# Fitting a nanobody to the surface loops of an NAD(P)-binding protein

A site built mostly from loops presents backbone groups, charged side chains and hydrophobic patches side by side. A binder must cover the nonpolar surface while replacing the hydrogen bonds that buried polar groups would otherwise make with water. Here the site belongs to an NAD(P)-binding protein from Mycenaceae, and the binder is a nanobody.

Target sequence: MSESSQTVLVVGASRGIGLALVEQLAATAGTRTLGTVRTASSELAGRLPNVTFLPLDISSEESVAAAAASVPELDILIVNAGMGSRDPVTTTSTEKLATYLDVNVLGPHRVLRAFLPALRKGKSKKIAFISSSSGSLEIQATPTSIGLAGCYGTSKTALNMLMVQASNELNRAGEGFAVISIHPGWVATDMGNAHGPGGMPPADSARQMLELIGKVDTSKSGAFYRFDGEKMPW

Starting nanobody: QVQLVESGGGLVQAGGSLRLSCVVSGSTFSMNTMGWYRQAPGKQRELVAAIDPRRYTLYVDSVKGRFTISKDNAKKTVYLQMNSLKPEDTADYFCNLEQYDGRVKDVWGQGTQVTVSS

The predicted pose of the binder on its target:
Amino acid sequence: MSESSQTVLVVGASRGIGLALVEQLAATAGTRTLGTVRTASSELAGRLPNVTFLPLDISSEESVAAAAASVPELDILIVNAGMGSRDPVTTTSTEKLATYLDVNVLGPHRVLRAFLPALRKGKSKKIAFISSSSGSLEIQATPTSIGLAGCYGTSKTALNMLMVQASNELNRAGEGFAVISIHPGWVATDMGNAHGPGGMPPADSARQMLELIGKVDTSKSGAFYRFDGEKMPW
Amino acid sequence: QVQLVESGGGLVQAGGSLRLSCVVSGSTFSMNTMGWYRQAPGKQRELVAAIDPRRYTLYVDSVKGRFTISKDNAKKTVYLQMNSLKPEDTADYFCNLEQYDGRVKDVWGQGTQVTVSS
């Protein structure tokens, strides 16, 4: 019925949260699962034969366009590709900040633009950007802010505005999109561990985020959520 | 409903130590920033220490090197180890949890009194 056929793309699916997302999507009846990786992996393809892996370098317009050409129709886009570390704004080079912006903002923008034609042909019309509480201005400005979101947080704030603008433009056009950003929590991955030890299993975060994405519609578009559906401050 | 219950306050001589505990119920404890605040008579409540989900910590200058904030996710408990206590540390100490509902909302405990005698 409504779940009998839908196509979902996870951008940034080689490890961590992205891998957990495609693993769970591949186990969901009626779902065609696509995942992007920078470099083809026969190990991943063999382990997840029900996932179609596409090469995609988020920093390359040409690479993103090539991947989009192979996806004529798409229901749900999940943009998980990003980089993060503890880089304070006062001591980190402008060149490194530019790299954060290229990967965490321009990358998602390249992906959005390239896959929007396919999403317009799809039925569900959902876009989720994996963001961070590090990009919440309200949280980062509190007295209890540990204050070390730095360049990473700067880039995630910009990503949140990109999401809001995409939602506004598509909704003004009456296209029926649900566009959100999601803080995945502190997840036990290479990126999450760079900010400190411990975290929830990637599978727990992925499960909750997929439940959230399944429930959102146009009325919820343009909002920033935590993995469990709690509305995040800007 | 989130509830915070502090314990461990009391009377101690200057130079002594106390360990405050705050047990949290009704929340996803491990994914929230928590803190300790204090309020001396006639003064505003002030931040003492904070710990985030990554266990990164923040201390105000007046307590650095003397106080240590920590947490135990399994027990849903945040601690404040207070060493080398001074009469100036005399205050009601409050546990705080940052909760969200489209904005930052602070959840507070009832407080525990710390009195440091000279």

All structures and binding effects are model predictions, so experiments might show otherwise. Residues are numbered sequentially along each chain, without an antibody numbering scheme. Each design alters the nanobody's binding loops (CDR1 to CDR3) and is compared with the parent sequence, the best design up to that point.

## 1. T57E, D101G and G102P

Thr57 in CDR2 grazes the target's Ile146. In CDR3, Asp101 brushes target Lys231, and Gly102 shares a backbone hydrogen bond with that lysine. According to the model, these changes probably lower affinity sharply, and the parent sequence stays. No reliable binding pose emerges. Proline lacks an amide hydrogen and restricts the backbone, so it may disrupt the Lys231 pairing, although its effect is not isolated.

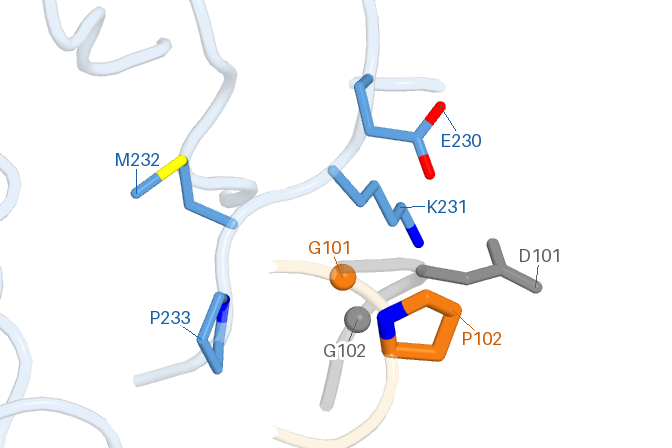
G102P and D101G near target Glu230, Lys231, Met232 and Pro233, with old side chains gray, new ones orange and target residues blue. Dashes in these pictures mark polar contacts in a single prediction; the description keeps to bonds found in a majority of the models.

## 2. T28D, T33D and P53K

In CDR1, Thr28 and Thr33 lightly contact target Arg226 and Thr144, respectively, while Pro53 in CDR2 rests against target Trp186. With these changes, the nanobody ends up a far weaker predicted binder and is set aside. The model cannot place it confidently. Burying new charges, or losing the rigidity of proline, may be responsible.

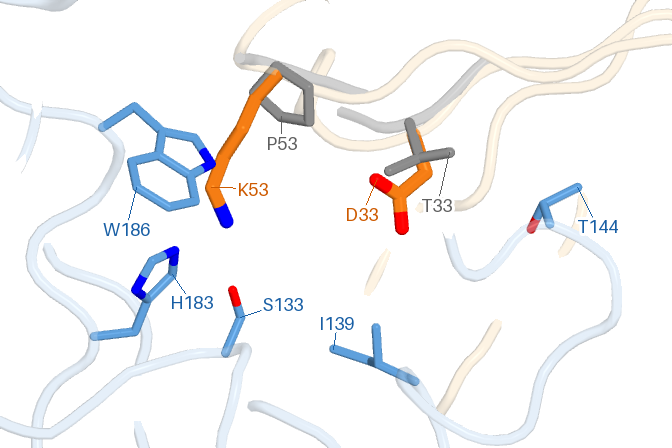
P53K and T33D overlaid on the parent pose, near target Ile139, Thr144 and Trp186.

## 3. T28N and A50P

Consider next the changes at Thr28, on the fringe of target Arg226, and at Ala50 in CDR2, which lies against target Thr144. Together they leave predicted binding about the same, so the parent sequence is retained. Asn28 skims the target's Arg226, Phe227 and Asp228, while Pro50 meets both Thr144 and Ile146. The added contacts apparently bring little net benefit.

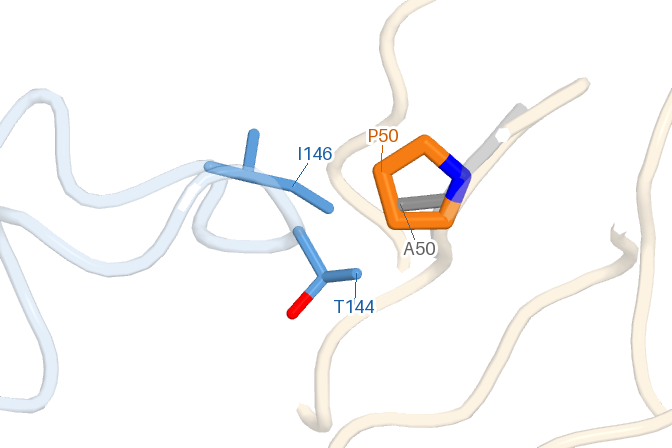
A50P beside target Thr144 and Ile146.

## 4. N32Y and G102N

Asn32 in CDR1 just reaches target Arg226, and Gly102 pairs with the backbone of target Lys231. This variant's affinity is estimated to be far below that of the parent sequence, and it is dropped. Its binding geometry is unresolved. As in design 1, a backbone shape suited to glycine may be lost, though the bulky Tyr32 could also interfere.

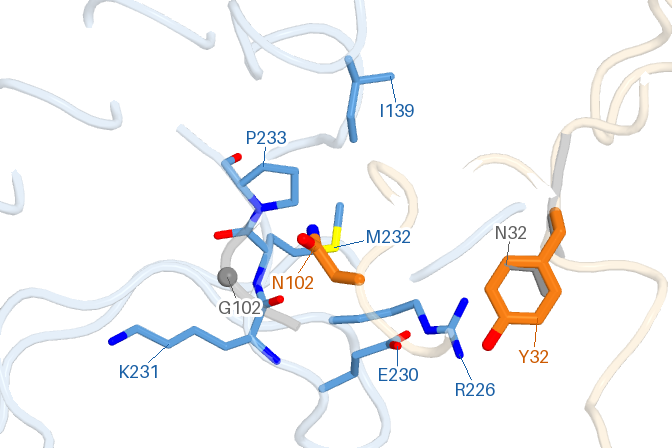
G102N and N32Y overlaid on the parent pose, near target Arg226, Lys231 and Pro233.

## 5. R54N, Y100H and D101S

Arg54 in CDR2 leans on target Trp186, close to the like charge of target Arg86. Tyr100 in CDR3 covers the target's Ile139, Met232 and Pro233, and Asp101 grazes its Lys231. The model suggests that these changes greatly reduce affinity, so none is kept. No dependable complex is obtained. Histidine, smaller and more polar than tyrosine, may cover that hydrophobic patch poorly.

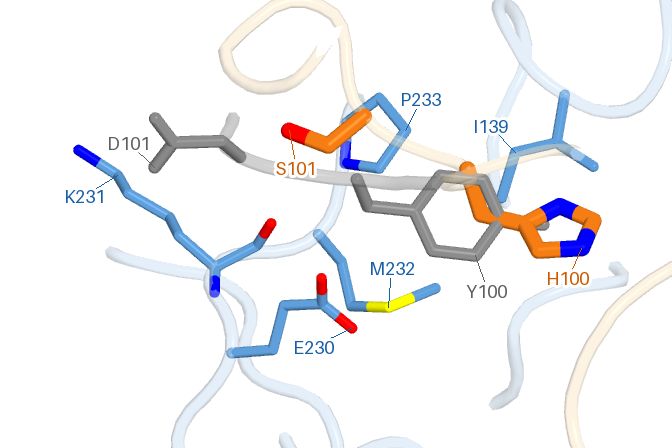
Y100H and D101S overlaid on the parent pose, near target Ile139, Lys231, Met232 and Pro233.

## 6. M31E, R54Q and Y56D

Met31 in CDR1 contacts the target's Trp186, Met200 and Phe227, and Arg54 lies on Trp186 near target Arg86. Tyr56 in CDR2 hydrogen-bonds to that arginine and rests against it and the target's Ile146 and His195. Making these changes yields a stronger predicted binder, which becomes the parent sequence.

Glu31 gives up Met200 but contacts Gly185, Trp186 and Phe227 on the target, with a hydrogen bond to the Trp186 backbone. Gln54 stays on Trp186 and hydrogen-bonds to Arg86. Asp56 forms a salt bridge with Arg86, hydrogen-bonds to His195 and touches target Ile146 and Leu148. Replacing repulsion with attraction around Arg86 is a plausible explanation, but no single change can be credited.

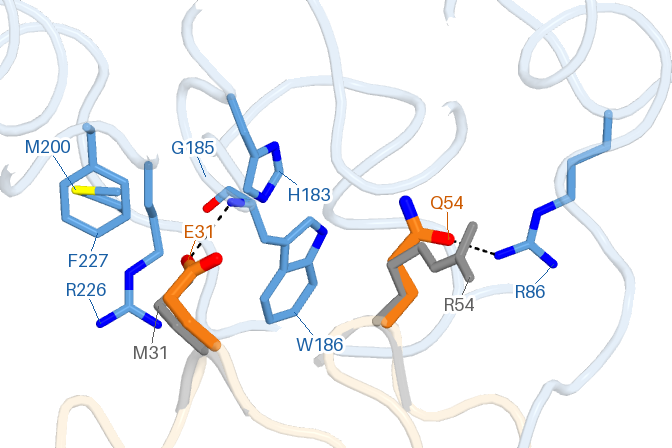
M31E and R54Q among target Arg86, Gly185, Trp186, Met200 and Phe227.

## 7. Q54Y and D56Q

We turn to Gln54, which hydrogen-bonds to target Arg86, and Asp56, which forms the salt bridge with it. Changing both is predicted to hurt binding, and the parent sequence stands. Tyr54 lies against target Trp186 and His195 but makes no bond to Arg86. Gln56 hydrogen-bonds to Arg86, losing both the charge pairing and the bond to His195. Aromatic contact seemingly fails to repay these polar losses.

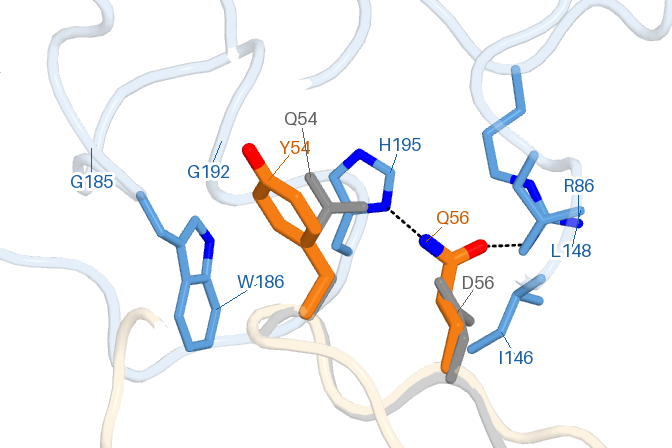
D56Q and Q54Y among target Arg86, Ile146, Leu148, Trp186 and His195.

## 8. T33I, P53L and Y100A

Thr33 and Pro53 make only glancing contact with target Thr144 and Trp186, respectively, whereas Tyr100 sits on the target's Ile139, Met232 and Pro233. The estimated affinity of this variant is much lower than that of the parent sequence, so it is discarded. Its placement is uncertain. Alanine would leave the hydrophobic patch largely uncovered, and losing Pro53 might also reshape CDR2.

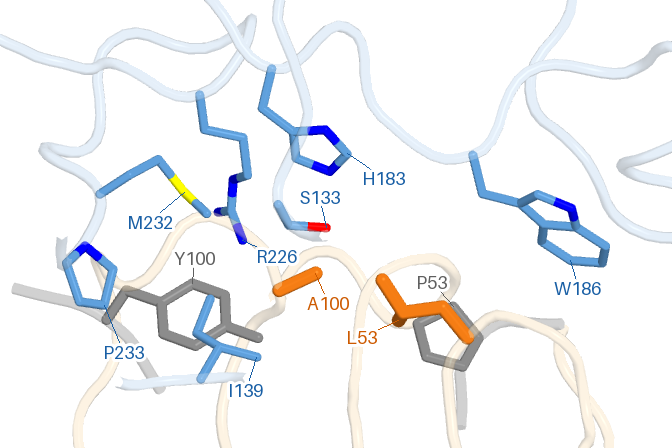
Y100A and P53L overlaid on the parent pose, near target Ile139, Trp186, Met232 and Pro233.

## 9. A50L and Y100F

Ala50 abuts target Thr144, and Tyr100 occupies the patch around target Met232. By the model's account, these changes probably weaken binding greatly, and neither is carried forward. No trustworthy pose is found. Phenylalanine preserves the ring, so the tyrosine hydroxyl may matter, or leucine may crowd Thr144. The contacts do not settle which.

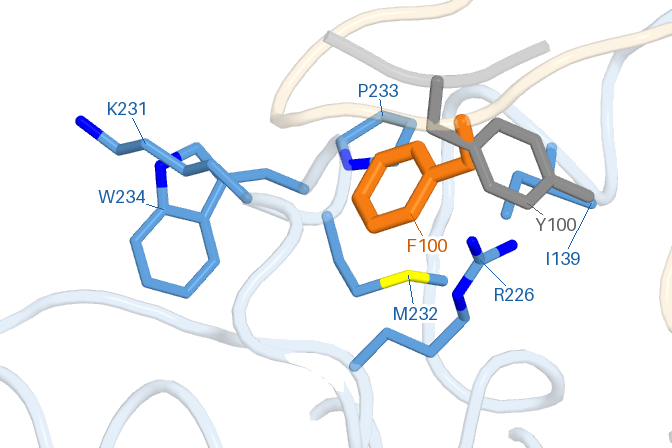
Y100F overlaid on the parent pose, near target Ile139, Met232 and Pro233.

## 10. D56W and G102R

Asp56 bonds to the target's Arg86 and His195, and Gly102 to its Lys231 backbone. Once tryptophan and arginine replace them, the nanobody is expected to be a much weaker binder, and the parent sequence remains. The model finds no convincing arrangement. Tryptophan cannot form the salt bridge, and both changes add bulk where there may be little room.

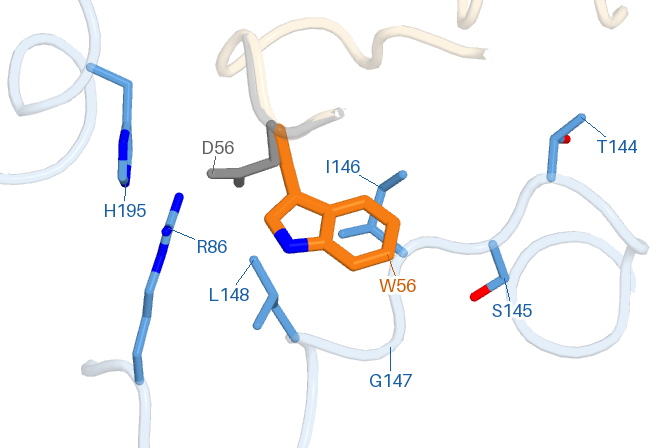
D56W overlaid on the parent pose, near target Arg86, Ile146, Leu148 and His195.

## 11. D52E and T57N

Consider two CDR2 neighbours of target Ile146: Asp52 rests against it, and Thr57 only brushes it. Changing them is predicted to harm binding severely, so both stay as they were. With no reliable pose, the contacts offer no explanation. The longer glutamate might disturb the loop despite keeping the same charge.

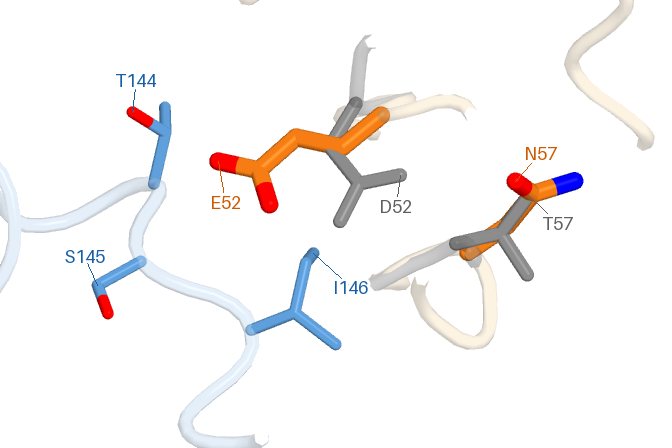
D52E and T57N overlaid on the parent pose, near target Thr144, Ser145 and Ile146.

## 12. R55P and Y100N

Arg55 in CDR2 skirts the target's His195, Gly196 and Pro197, while Tyr100 covers its Ile139, Met232 and Pro233. This variant's computed affinity falls far below that of the parent sequence, and it is not kept. The complex cannot be modelled with confidence. Asparagine probably matches the nonpolar patch poorly, and proline could distort CDR2.

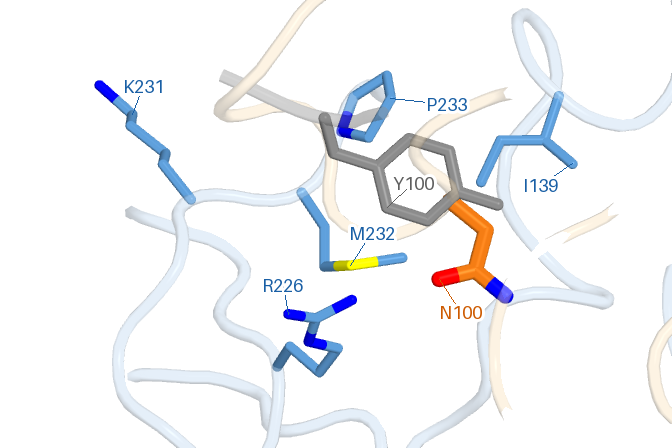
Y100N overlaid on the parent pose, near target Ile139, Met232 and Pro233.

## 13. L58R and D101S

Leu58 in CDR2 lies against target Thr144, and Asp101 lightly touches target Lys231. According to the model, these changes probably raise affinity greatly, and the design becomes the parent sequence.

Arg58 hydrogen-bonds to the backbone of target Pro143 and Ser145 and rests on target Ile146, a contact that Asp56 gives up. Ser101 only grazes target Glu230 and Lys231. Arginine's long side chain and hydrogen-bond donors suit exposed loop carbonyls, making it the likelier source of the gain, although neither change is tested alone. D101S also occurs in design 5, which suggests that the loss there owes more to its companions.

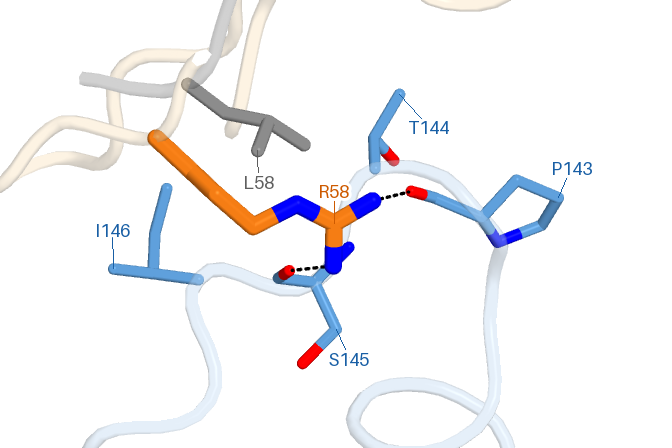
L58R beside target Pro143, Thr144, Ser145 and Ile146.

## 14. T28S, I51V and Y100K

Thr28 makes marginal contact with target Arg226, as does Ile51 in CDR2 with target Ile146. Tyr100 again lies on the patch around target Met232. These changes leave a far weaker predicted binder, and the parent sequence is retained. No credible pose results. Lysine would bring a charge to a hydrophobic surface, though the other changes may contribute.

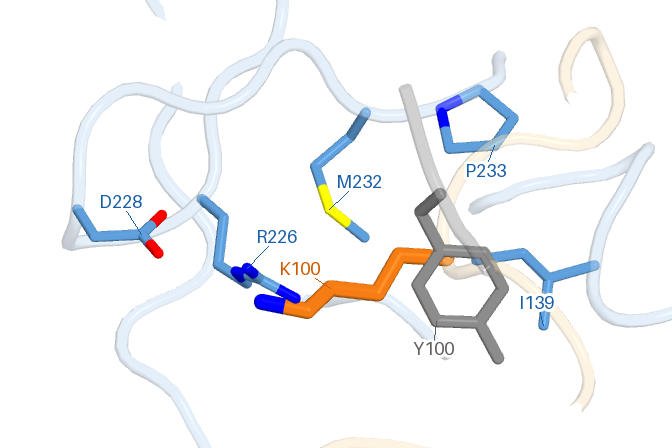
Y100K overlaid on the parent pose, near target Ile139, Arg226, Met232 and Pro233.

## What the predictions favor

The best overall is design 13, which carries M31E, R54Q, Y56D, L58R and D101S. It is predicted to bind far better than the starting nanobody, with moderate confidence in the modelled interface.

Final sequence: QVQLVESGGGLVQAGGSLRLSCVVSGSTFSENTMGWYRQAPGKQRELVAAIDPQRDTRYVDSVKGRFTISKDNAKKTVYLQMNSLKPEDTADYFCNLEQYSGRVKDVWGQGTQVTVSS

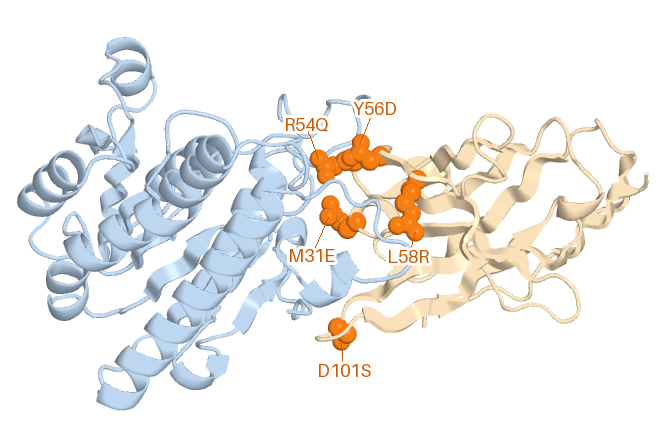
The final complex, with the target pale blue, the binder pale orange and side chains that differ from the start as orange spheres.

The predictions favor polar partners matched to the target's loops: an acid at binder position 56 for Arg86 and His195, arginine at 58 for the Pro143 and Ser145 backbone, and glutamate at 31 for the Trp186 backbone. Neutral Gln54 accompanies them on Trp186, although its hydrogen bond to Arg86 is absent from the final model. Each preference rests on changes made in groups.

Retained binder residues carry the rest of the interface. Tyr37, Leu47, Ala50 and Glu98 surround target Thr144, Asp52 meets target Ile146, and Pro53 lies on target Trp186. Tyr100 and Val104 cover the hydrophobic surface around the target's Ile139 and Pro233, while Gly102 pairs with its Lys231 backbone.

Every design that replaces Pro53, Tyr100 or Gly102 is predicted to bind far worse, though always with other changes present, as is the design combining D52E and T57N. The predictions therefore favor keeping these residues, and avoiding both positive charge beside target Arg86 and the loss of its acidic partner.